Side-chain replacements in a minibinder against MESH1

The target is guanosine-3',5'-bis(diphosphate) 3'-pyrophosphohydrolase MESH1.

Target sequence: MNMLLETVDFSAEKHRNQRRKDPDTAENTPAVLVFAGVARILSHEGGITDLETALLHDTVEDTDTTIDELEAVFGPTVARIVQEVTDDKSLPKEERKRLQVEHAPHRSHQAKLVKLADKLYNLRDLNRCTRTGWTAERVQEYFAWASRVVKGLRGTSAALEEKLQQLFLERRVGTT

Starting minibinder sequence: SKEKEERIEELTSIIKDLLELIFELSMKYEESGGKSKIVARQIVEAFDDMVINVRILKKVINN

Predicted structure:
Amino acid sequence: MNMLLETVDFSAEKHRNQRRKDPDTAENTPAVLVFAGVARILSHEGGITDLETALLHDTVEDTDTTIDELEAVFGPTVARIVQEVTDDKSLPKEERKRLQVEHAPHRSHQAKLVKLADKLYNLRDLNRCTRTGWTAERVQEYFAWASRVVKGLRGTSAALEEKLQQLFLERRVGTT
Amino acid sequence: SKEKEERIEELTSIIKDLLELIFELSMKYEESGGKSKIVARQIVEAFDDMVINVRILKKVINN
Repeated sequence: MNMLLETVDFSAEKHRNQRRKDPDTAENTPAVLVFAGVARILSHEGGITDLETALLHDTVEDTDTTIDELEAVFGPTVARIVQEVTDDKSLPKEERKRLQVEHAPHRSHQAKLVKLADKLYNLRDLNRCTRTGWTAERVQEYFAWASRVVKGLRGTSAALEEKLQQLFLERRVGTT
Repeated sequence: SKEKEERIEELTSIIKDLLELIFELSMKYEESGGKSKIVARQIVEAFDDMVINVRILKKVINN
């Protein structure tokens, strides 16, 4: 409870300017919806009750929050897990995507769980609504990349992996 | 104190109920195909209510 309280407060403060706009029209609405969806997937579909990493992951990626700042507030265990799930935005997008594939099998169990839930949320979101400007080819490439990341996460959660595998089968990617 | 402990328990219960509500609304949002603006607004409002109660609880714990 105390860690969850600090996490919610920290995230809300880091996103406060984004949340001052009308929630129905503000750019921050997707961030809260992503939190709600990823946390629900971890809890209801993955059987996980530790949600702080999911919330903090989004916070670090979307603000100038550093891993050292997280360590000072939350301690080294949480900071390490958040670091494992957070891309280095100073790198080009293609390099960030390549590194996700390369690093996936070497991440901690908790980081792998968060990554599985994040991928499941994002792939379901793409199935519901194609992103503006994306071609069917780009969507297919995103699923193919995601299947390679998930391959490195195998052995972490049968429940989440089975659901991801079903999505990959439907897209005819990564079935092996 | 006893009053402080009772206040902490009350606020904790409210926060847990709001989190459960957020999860229920997230499921409804996904069932709508991610298109219900009404449900999306309800999620944001429930999250804002949760943040308010979290901040109050932190003040109660620290005093």

Every structure and outcome here is computed, so better and worse refer to predictions and not to measured affinities.

The first candidate is L19H: a worse binder, by prediction. L19, on the binder's first helix, has no steady contact with the target, yet with histidine there the binder can no longer be placed on the target with confidence. One possibility is that the leucine supports the binder's own fold, a job that suits a polar ring poorly. The starting design remains the incumbent, the best so far and the base for the next replacement.

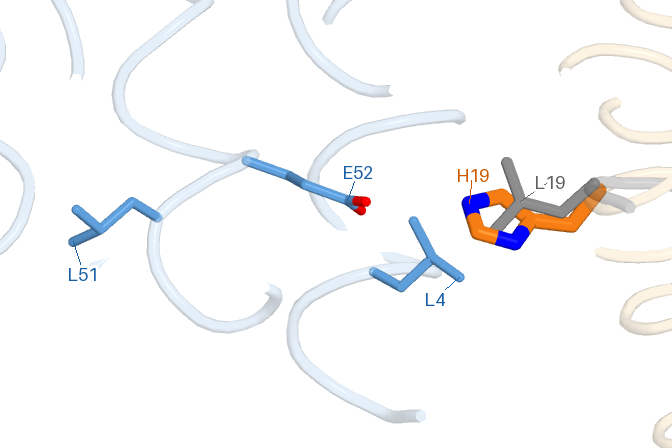
Binder replacement L19H, with the old side chain in gray, the new one in orange and target residues L4, L51 and E52 in blue. Only one of the repeated predictions is pictured each time, with dashes for its possible hydrogen bonds; the description keeps to bonds found in a majority of the models.

Relative to the incumbent, V51I is predicted to bind worse. V51 sits on the binder's second helix and rests against target A12. Isoleucine is just as nonpolar and only one carbon larger, but it leaves the bound arrangement uncertain, so there are no reliable new contacts to explain the loss. Valine stays.

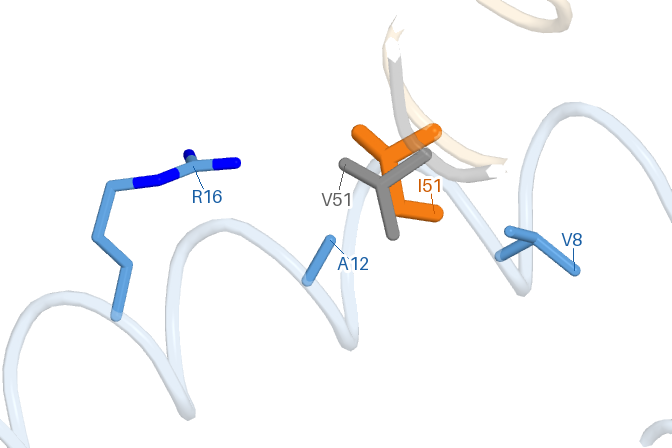
Binder replacement V51I beside target V8, A12 and R16.

V51Y seems to leave predicted affinity intact. Tyrosine keeps the contact with target A12 and reaches on to E13 and R16, while binder S26 gains a hydrogen bond to target R40. Other contacts lapse, including the salt bridge from binder R41 to target D24. Gains and losses may roughly cancel, and the incumbent is unchanged.

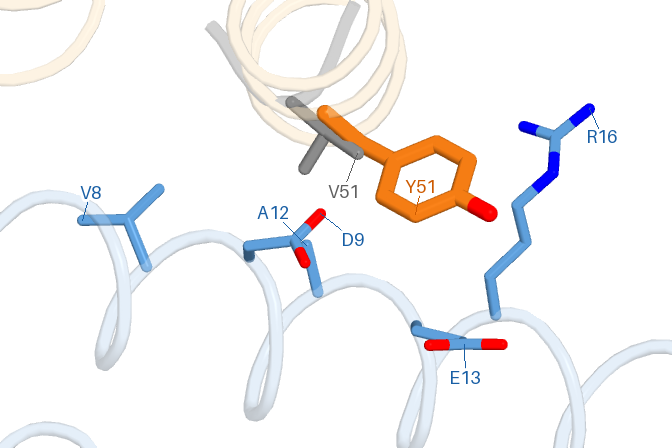
Binder replacement V51Y with target A12, E13 and R16.

Introducing M27W into the binder raises its computed affinity for the target. Both side chains lie against target R40 from the first helix, and the contacts of binder K16 with target M1 and binder R41 with target D24 drop away. The benefit may come from a better fit to the same partner, since tryptophan offers arginine a broad aromatic face. This candidate becomes the incumbent.

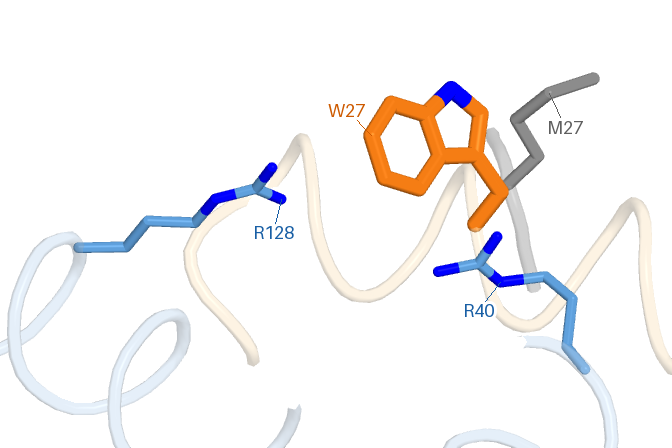
Binder replacement M27W near target R40 and R128.

F47W renders the binder more potent at binding the target, as modelled. From the second helix, phenylalanine touches target A12, V32 and F35. Tryptophan keeps these and adds V8, suggesting that the larger ring fills this nonpolar patch more completely. Binder I43 also gains target V32, while binder S26 eases away from target A36. W47 is carried forward along with W27.

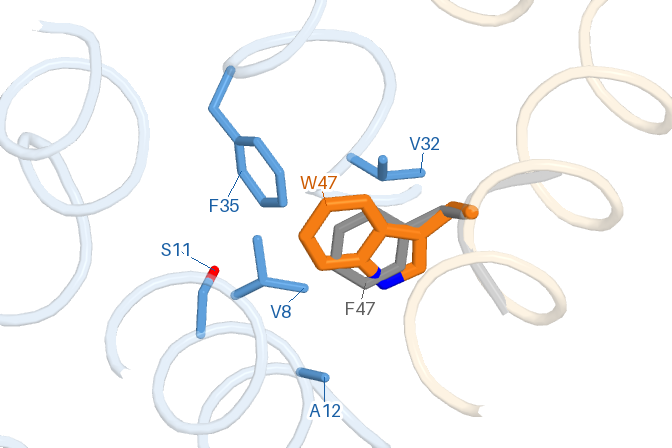
Binder replacement F47W among target V8, S11, A12, V32 and F35.

Next is I43F: a worse binder in the prediction. On the second helix, isoleucine meets target V32 and L33, and phenylalanine extends that reach to A36. Elsewhere, though, binder A40 loses target L33 and binder W47 loses target A12. The ring may be making room for itself at its neighbors' expense, and I43 is retained.

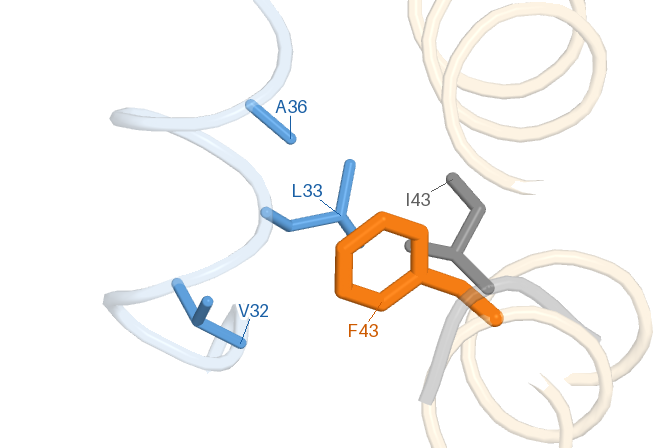
Binder replacement I43F next to target V32, L33 and A36.

Compared with the incumbent, S26A is expected to bind far worse. This first-helix serine only grazes target A36, G37 and R40, whereas alanine settles against A36. Meanwhile, binder E20 and F23 lose target H44, and the salt bridge of binder E30 moves from target R40 to R124. Removing the hydroxyl may subtly reseat the helix, at a cost to several other residues. Serine stays.

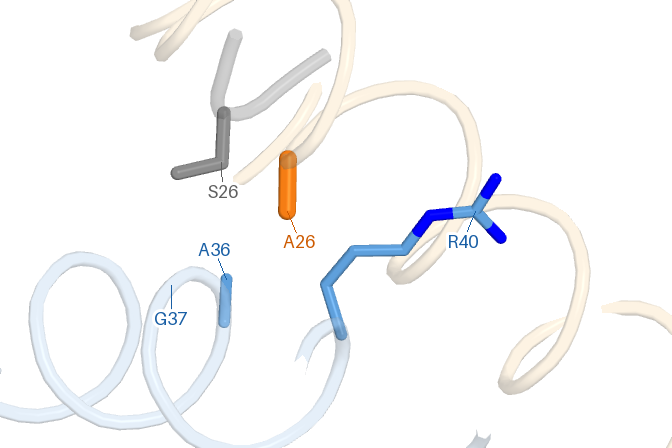
Binder replacement S26A alongside target A36, G37 and R40.

V51L seems to diminish modelled affinity sharply. Leucine holds on to target A12 and adds D9, but binder W47 loses target V8 and A12, and binder I43 loses target V32. Size alone is an unlikely cause, because tyrosine is tolerated in the starting design. Leucine's shape may instead disturb the tryptophan one helical turn away. The incumbent keeps V51.

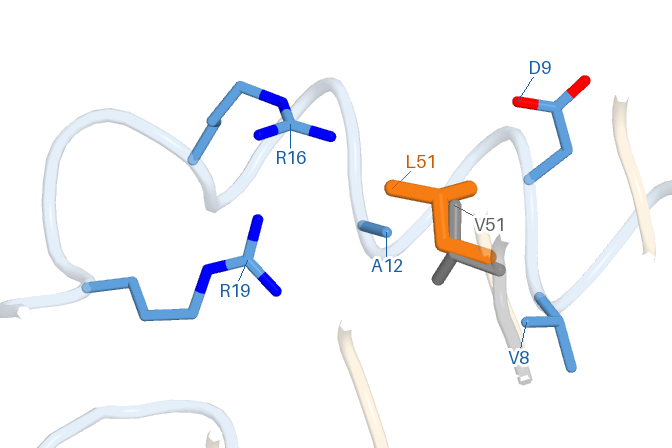
Binder replacement V51L with target V8, D9 and A12.

Putting V54F into the binder greatly lowers its predicted affinity for the target. V54, on the second helix, nestles against target L5 and V8. With phenylalanine, no dependable model of the complex emerges. A reasonable guess is that the ring is too bulky for the space between binder and target, and the candidate is dropped.

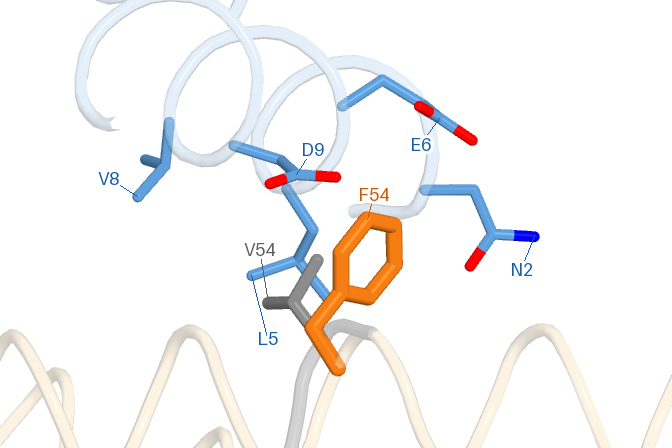
Binder replacement V54F near target L5, E6, V8 and D9.

F23E is predicted to render the binder much less potent at binding the target. From the first helix, F23 spreads across target A39, R40, S43, H44 and L51. Glutamate retains only R40 and H44, and although it forms a hydrogen bond to H44, binder E20 loses its own. A charged tip appears to be a poor trade for the ring's broad nonpolar surface, so F23 stays.

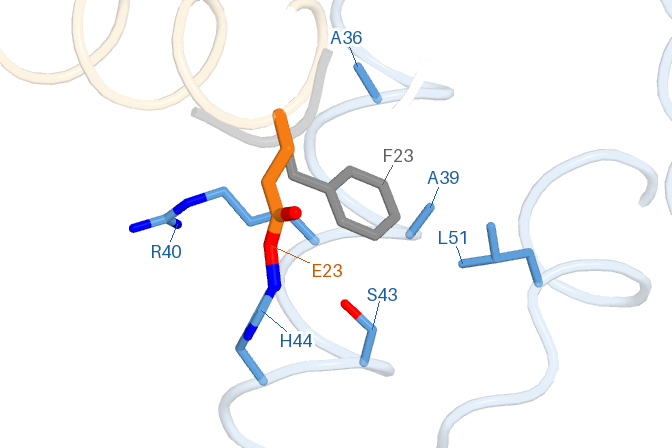
Binder replacement F23E among target A39, R40, S43, H44 and L51.

Then comes V54L: a far worse binder, as computed. Leucine keeps valine's contacts with target L5 and V8 and adds D9. Further along the helix, binder W47 exchanges target F35 for L55, and binder I43 loses target V32. Taken with V54F, this suggests that extra bulk here upsets the seating of the second helix. Valine is retained.

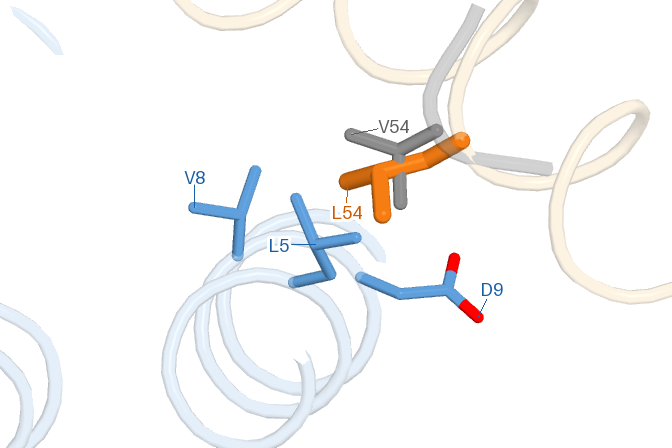
Binder replacement V54L beside target L5, V8 and D9.

Relative to the incumbent, F23H is predicted to bind far worse. Histidine merely brushes target R40 and S43, giving up phenylalanine's wide footprint, and binder E20 and Y29 lose target H44 and L33, respectively. A flat ring is apparently not enough. As with glutamate, the likely problem is lost hydrophobic surface, and the incumbent stands.

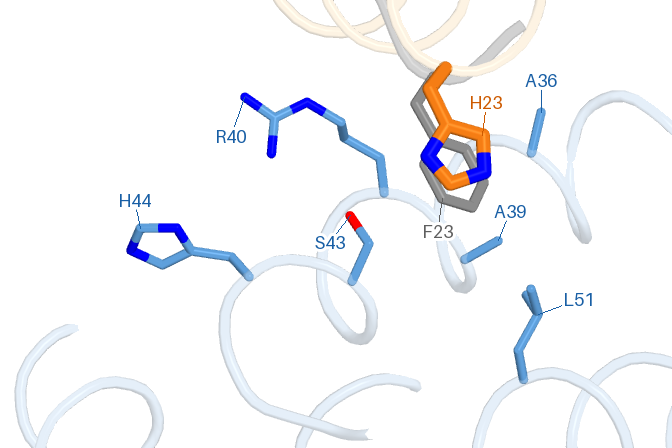
Binder replacement F23H with target A39, R40, S43, H44 and L51.

M50I seems to diminish computed affinity. Methionine reaches from the second helix to lie against target V8, which isoleucine hardly meets, and binder R55 also sits less closely against target D9. Both side chains are nonpolar, so the difference plausibly lies in methionine's length and flexibility. M50 stays.

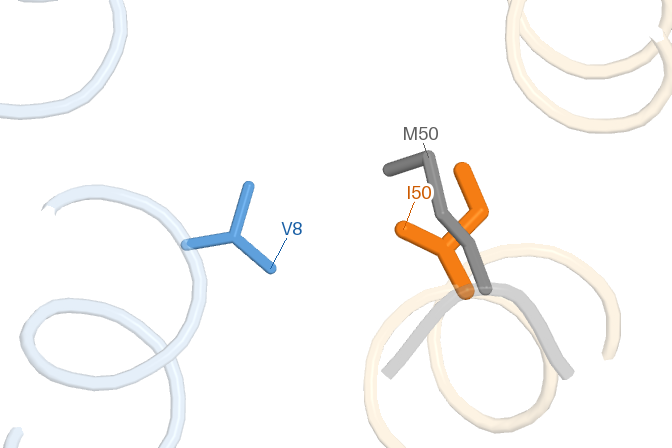
Binder replacement M50I next to target V8.

Introducing W47T lowers the binder's expected affinity by a wide margin. Tryptophan covers target V8, A12, V32 and F35, whereas the threonine candidate cannot be positioned reliably. A small polar side chain presumably leaves that patch unfilled, a reading consistent with tryptophan's advantage over phenylalanine. The incumbent keeps W47.

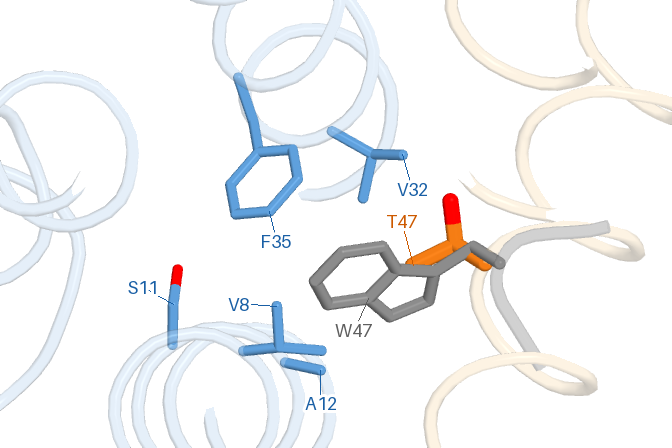
Binder replacement W47T among target V8, A12, V32 and F35.

W27R renders the binder neither more nor less potent at binding the target, according to the prediction. Arginine lies against target R40 just as tryptophan does, despite the like charges. The flat ends of arginines can stack, so a large planar group may matter more here than an aromatic ring as such. With no clear gain, W27 remains.

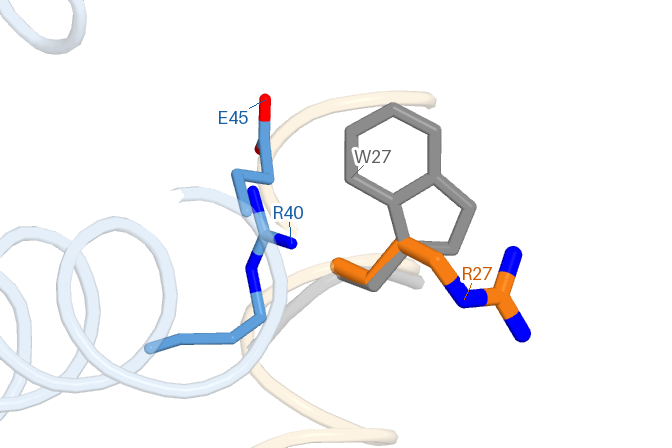
Binder replacement W27R near target R40 and E45.

The next candidate is E20R: a worse binder in the model. On the first helix, glutamate forms a hydrogen bond to target H44, while arginine finds no lasting partner. Glutamate can accept a hydrogen bond from histidine and the arginine side chain cannot, which may account for the difference. E20 is kept.

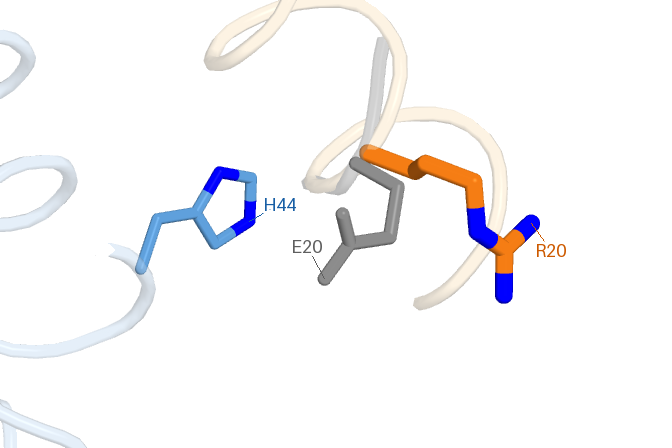
Binder replacement E20R beside target H44.

Compared with the incumbent, I15V is expected to bind better. This first-helix position only skims target L5 with either side chain, and the visible gain lies elsewhere, between binder W47 and target S11. Trimming a carbon might let the helices settle differently, but the contacts do not establish a cause. V15 joins W27 and W47 in the new incumbent.

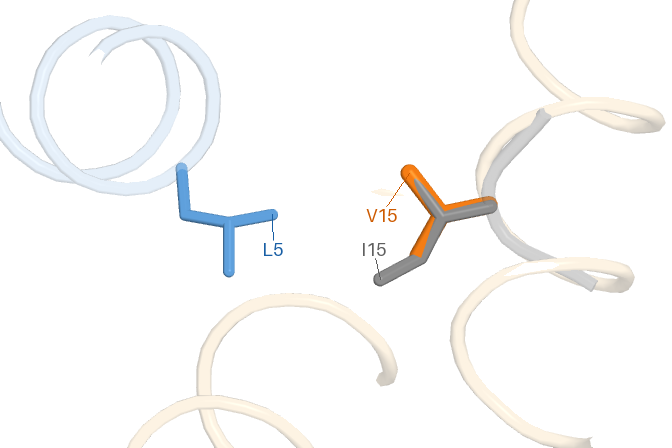
Binder replacement I15V near target L5.

M50I, now made alongside V15, seems to diminish predicted affinity greatly. Once again isoleucine falls short of methionine's close contact with target V8. Binder W47 also loses target S11, and a new contact between binder T12 and target M1 apparently fails to compensate. Both backgrounds point to a need for reach at this position, so methionine stays.

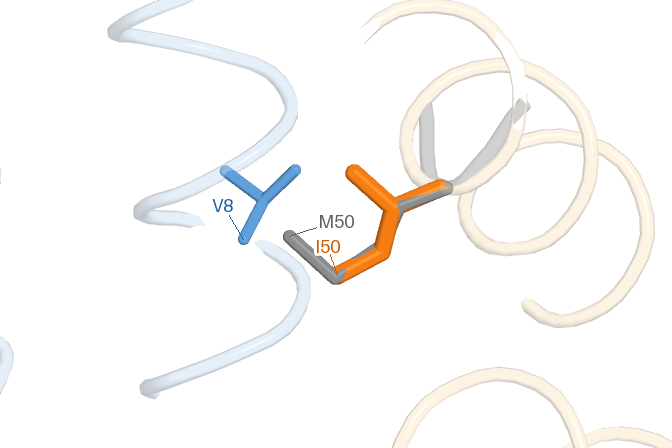
Binder replacement M50I shown with target V8.

Introducing D48N into the binder keeps its modelled affinity about where it was. Aspartate, on the second helix, forms a salt bridge with R19 in a target loop. Neutral asparagine has no steady target contact, and binder W47 loses target S11. The bridge may be worth little overall, as is common when water competes for charged groups. The incumbent retains D48.

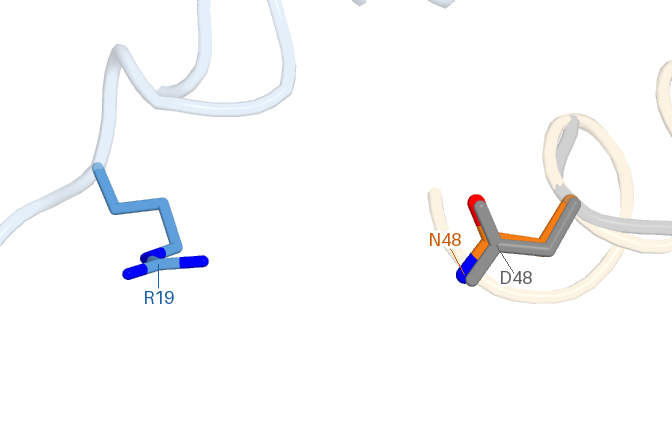
Binder replacement D48N beside target R19.

The best design overall is I15V+M27W+F47W. It is predicted to bind far better than the starting design, and its interface is modelled with confidence.

Final sequence: SKEKEERIEELTSIVKDLLELIFELSWKYEESGGKSKIVARQIVEAWDDMVINVRILKKVINN

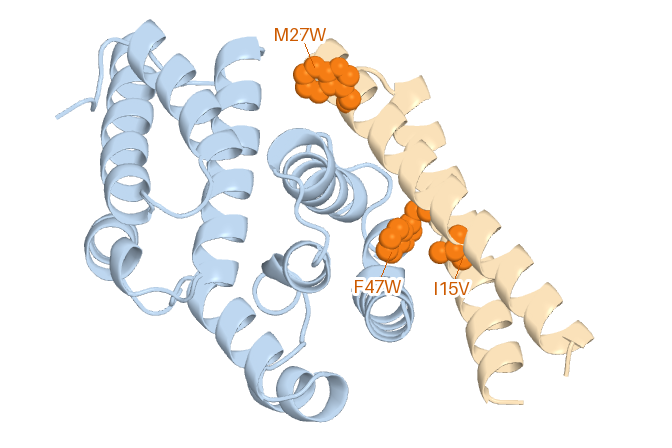
The whole final complex, with the target in pale blue, the binder in pale orange and the side chains of I15V+M27W+F47W as orange spheres.

So what does MESH1 want from a binder? The predictions favor a large hydrophobic anchor on each helix. At binder position 47, tryptophan covers target V8, S11, A12, V32 and F35, and it outperforms both phenylalanine and threonine. At position 23, phenylalanine spans target A39, R40, S43, H44 and L51, and neither glutamate nor histidine comes close. Position 27 appears to suit a large, flat-ended side chain against target R40, with tryptophan ahead of methionine and arginine about level with tryptophan.

Around these anchors, the predictions favor a close match of shape. That means isoleucine at binder position 43 against target V32 and L33, a long methionine at 50 against target V8, and a compact valine at 54 against target L5 and V8. Valine also suits position 51, where tyrosine is tolerated in the starting design but isoleucine and leucine fare worse. Binder residues with little direct contact matter too, with V15, L19 and S26 each preferred to the alternative examined. Among polar contacts, the hydrogen bond from binder E20 to target H44 looks worth keeping, while the salt bridge from binder D48 to target R19 looks dispensable. Binder E30, R55 and K58 also form salt bridges in the final model, though no candidate tests them.

The predictions argue against making either anchor smaller and more polar, shortening M50 or enlarging V54. They also argue against judging a replacement by its own contacts alone: I43F, V51L and V54L each touch more of the target, yet each disturbs the contacts of binder W47 and lowers predicted affinity.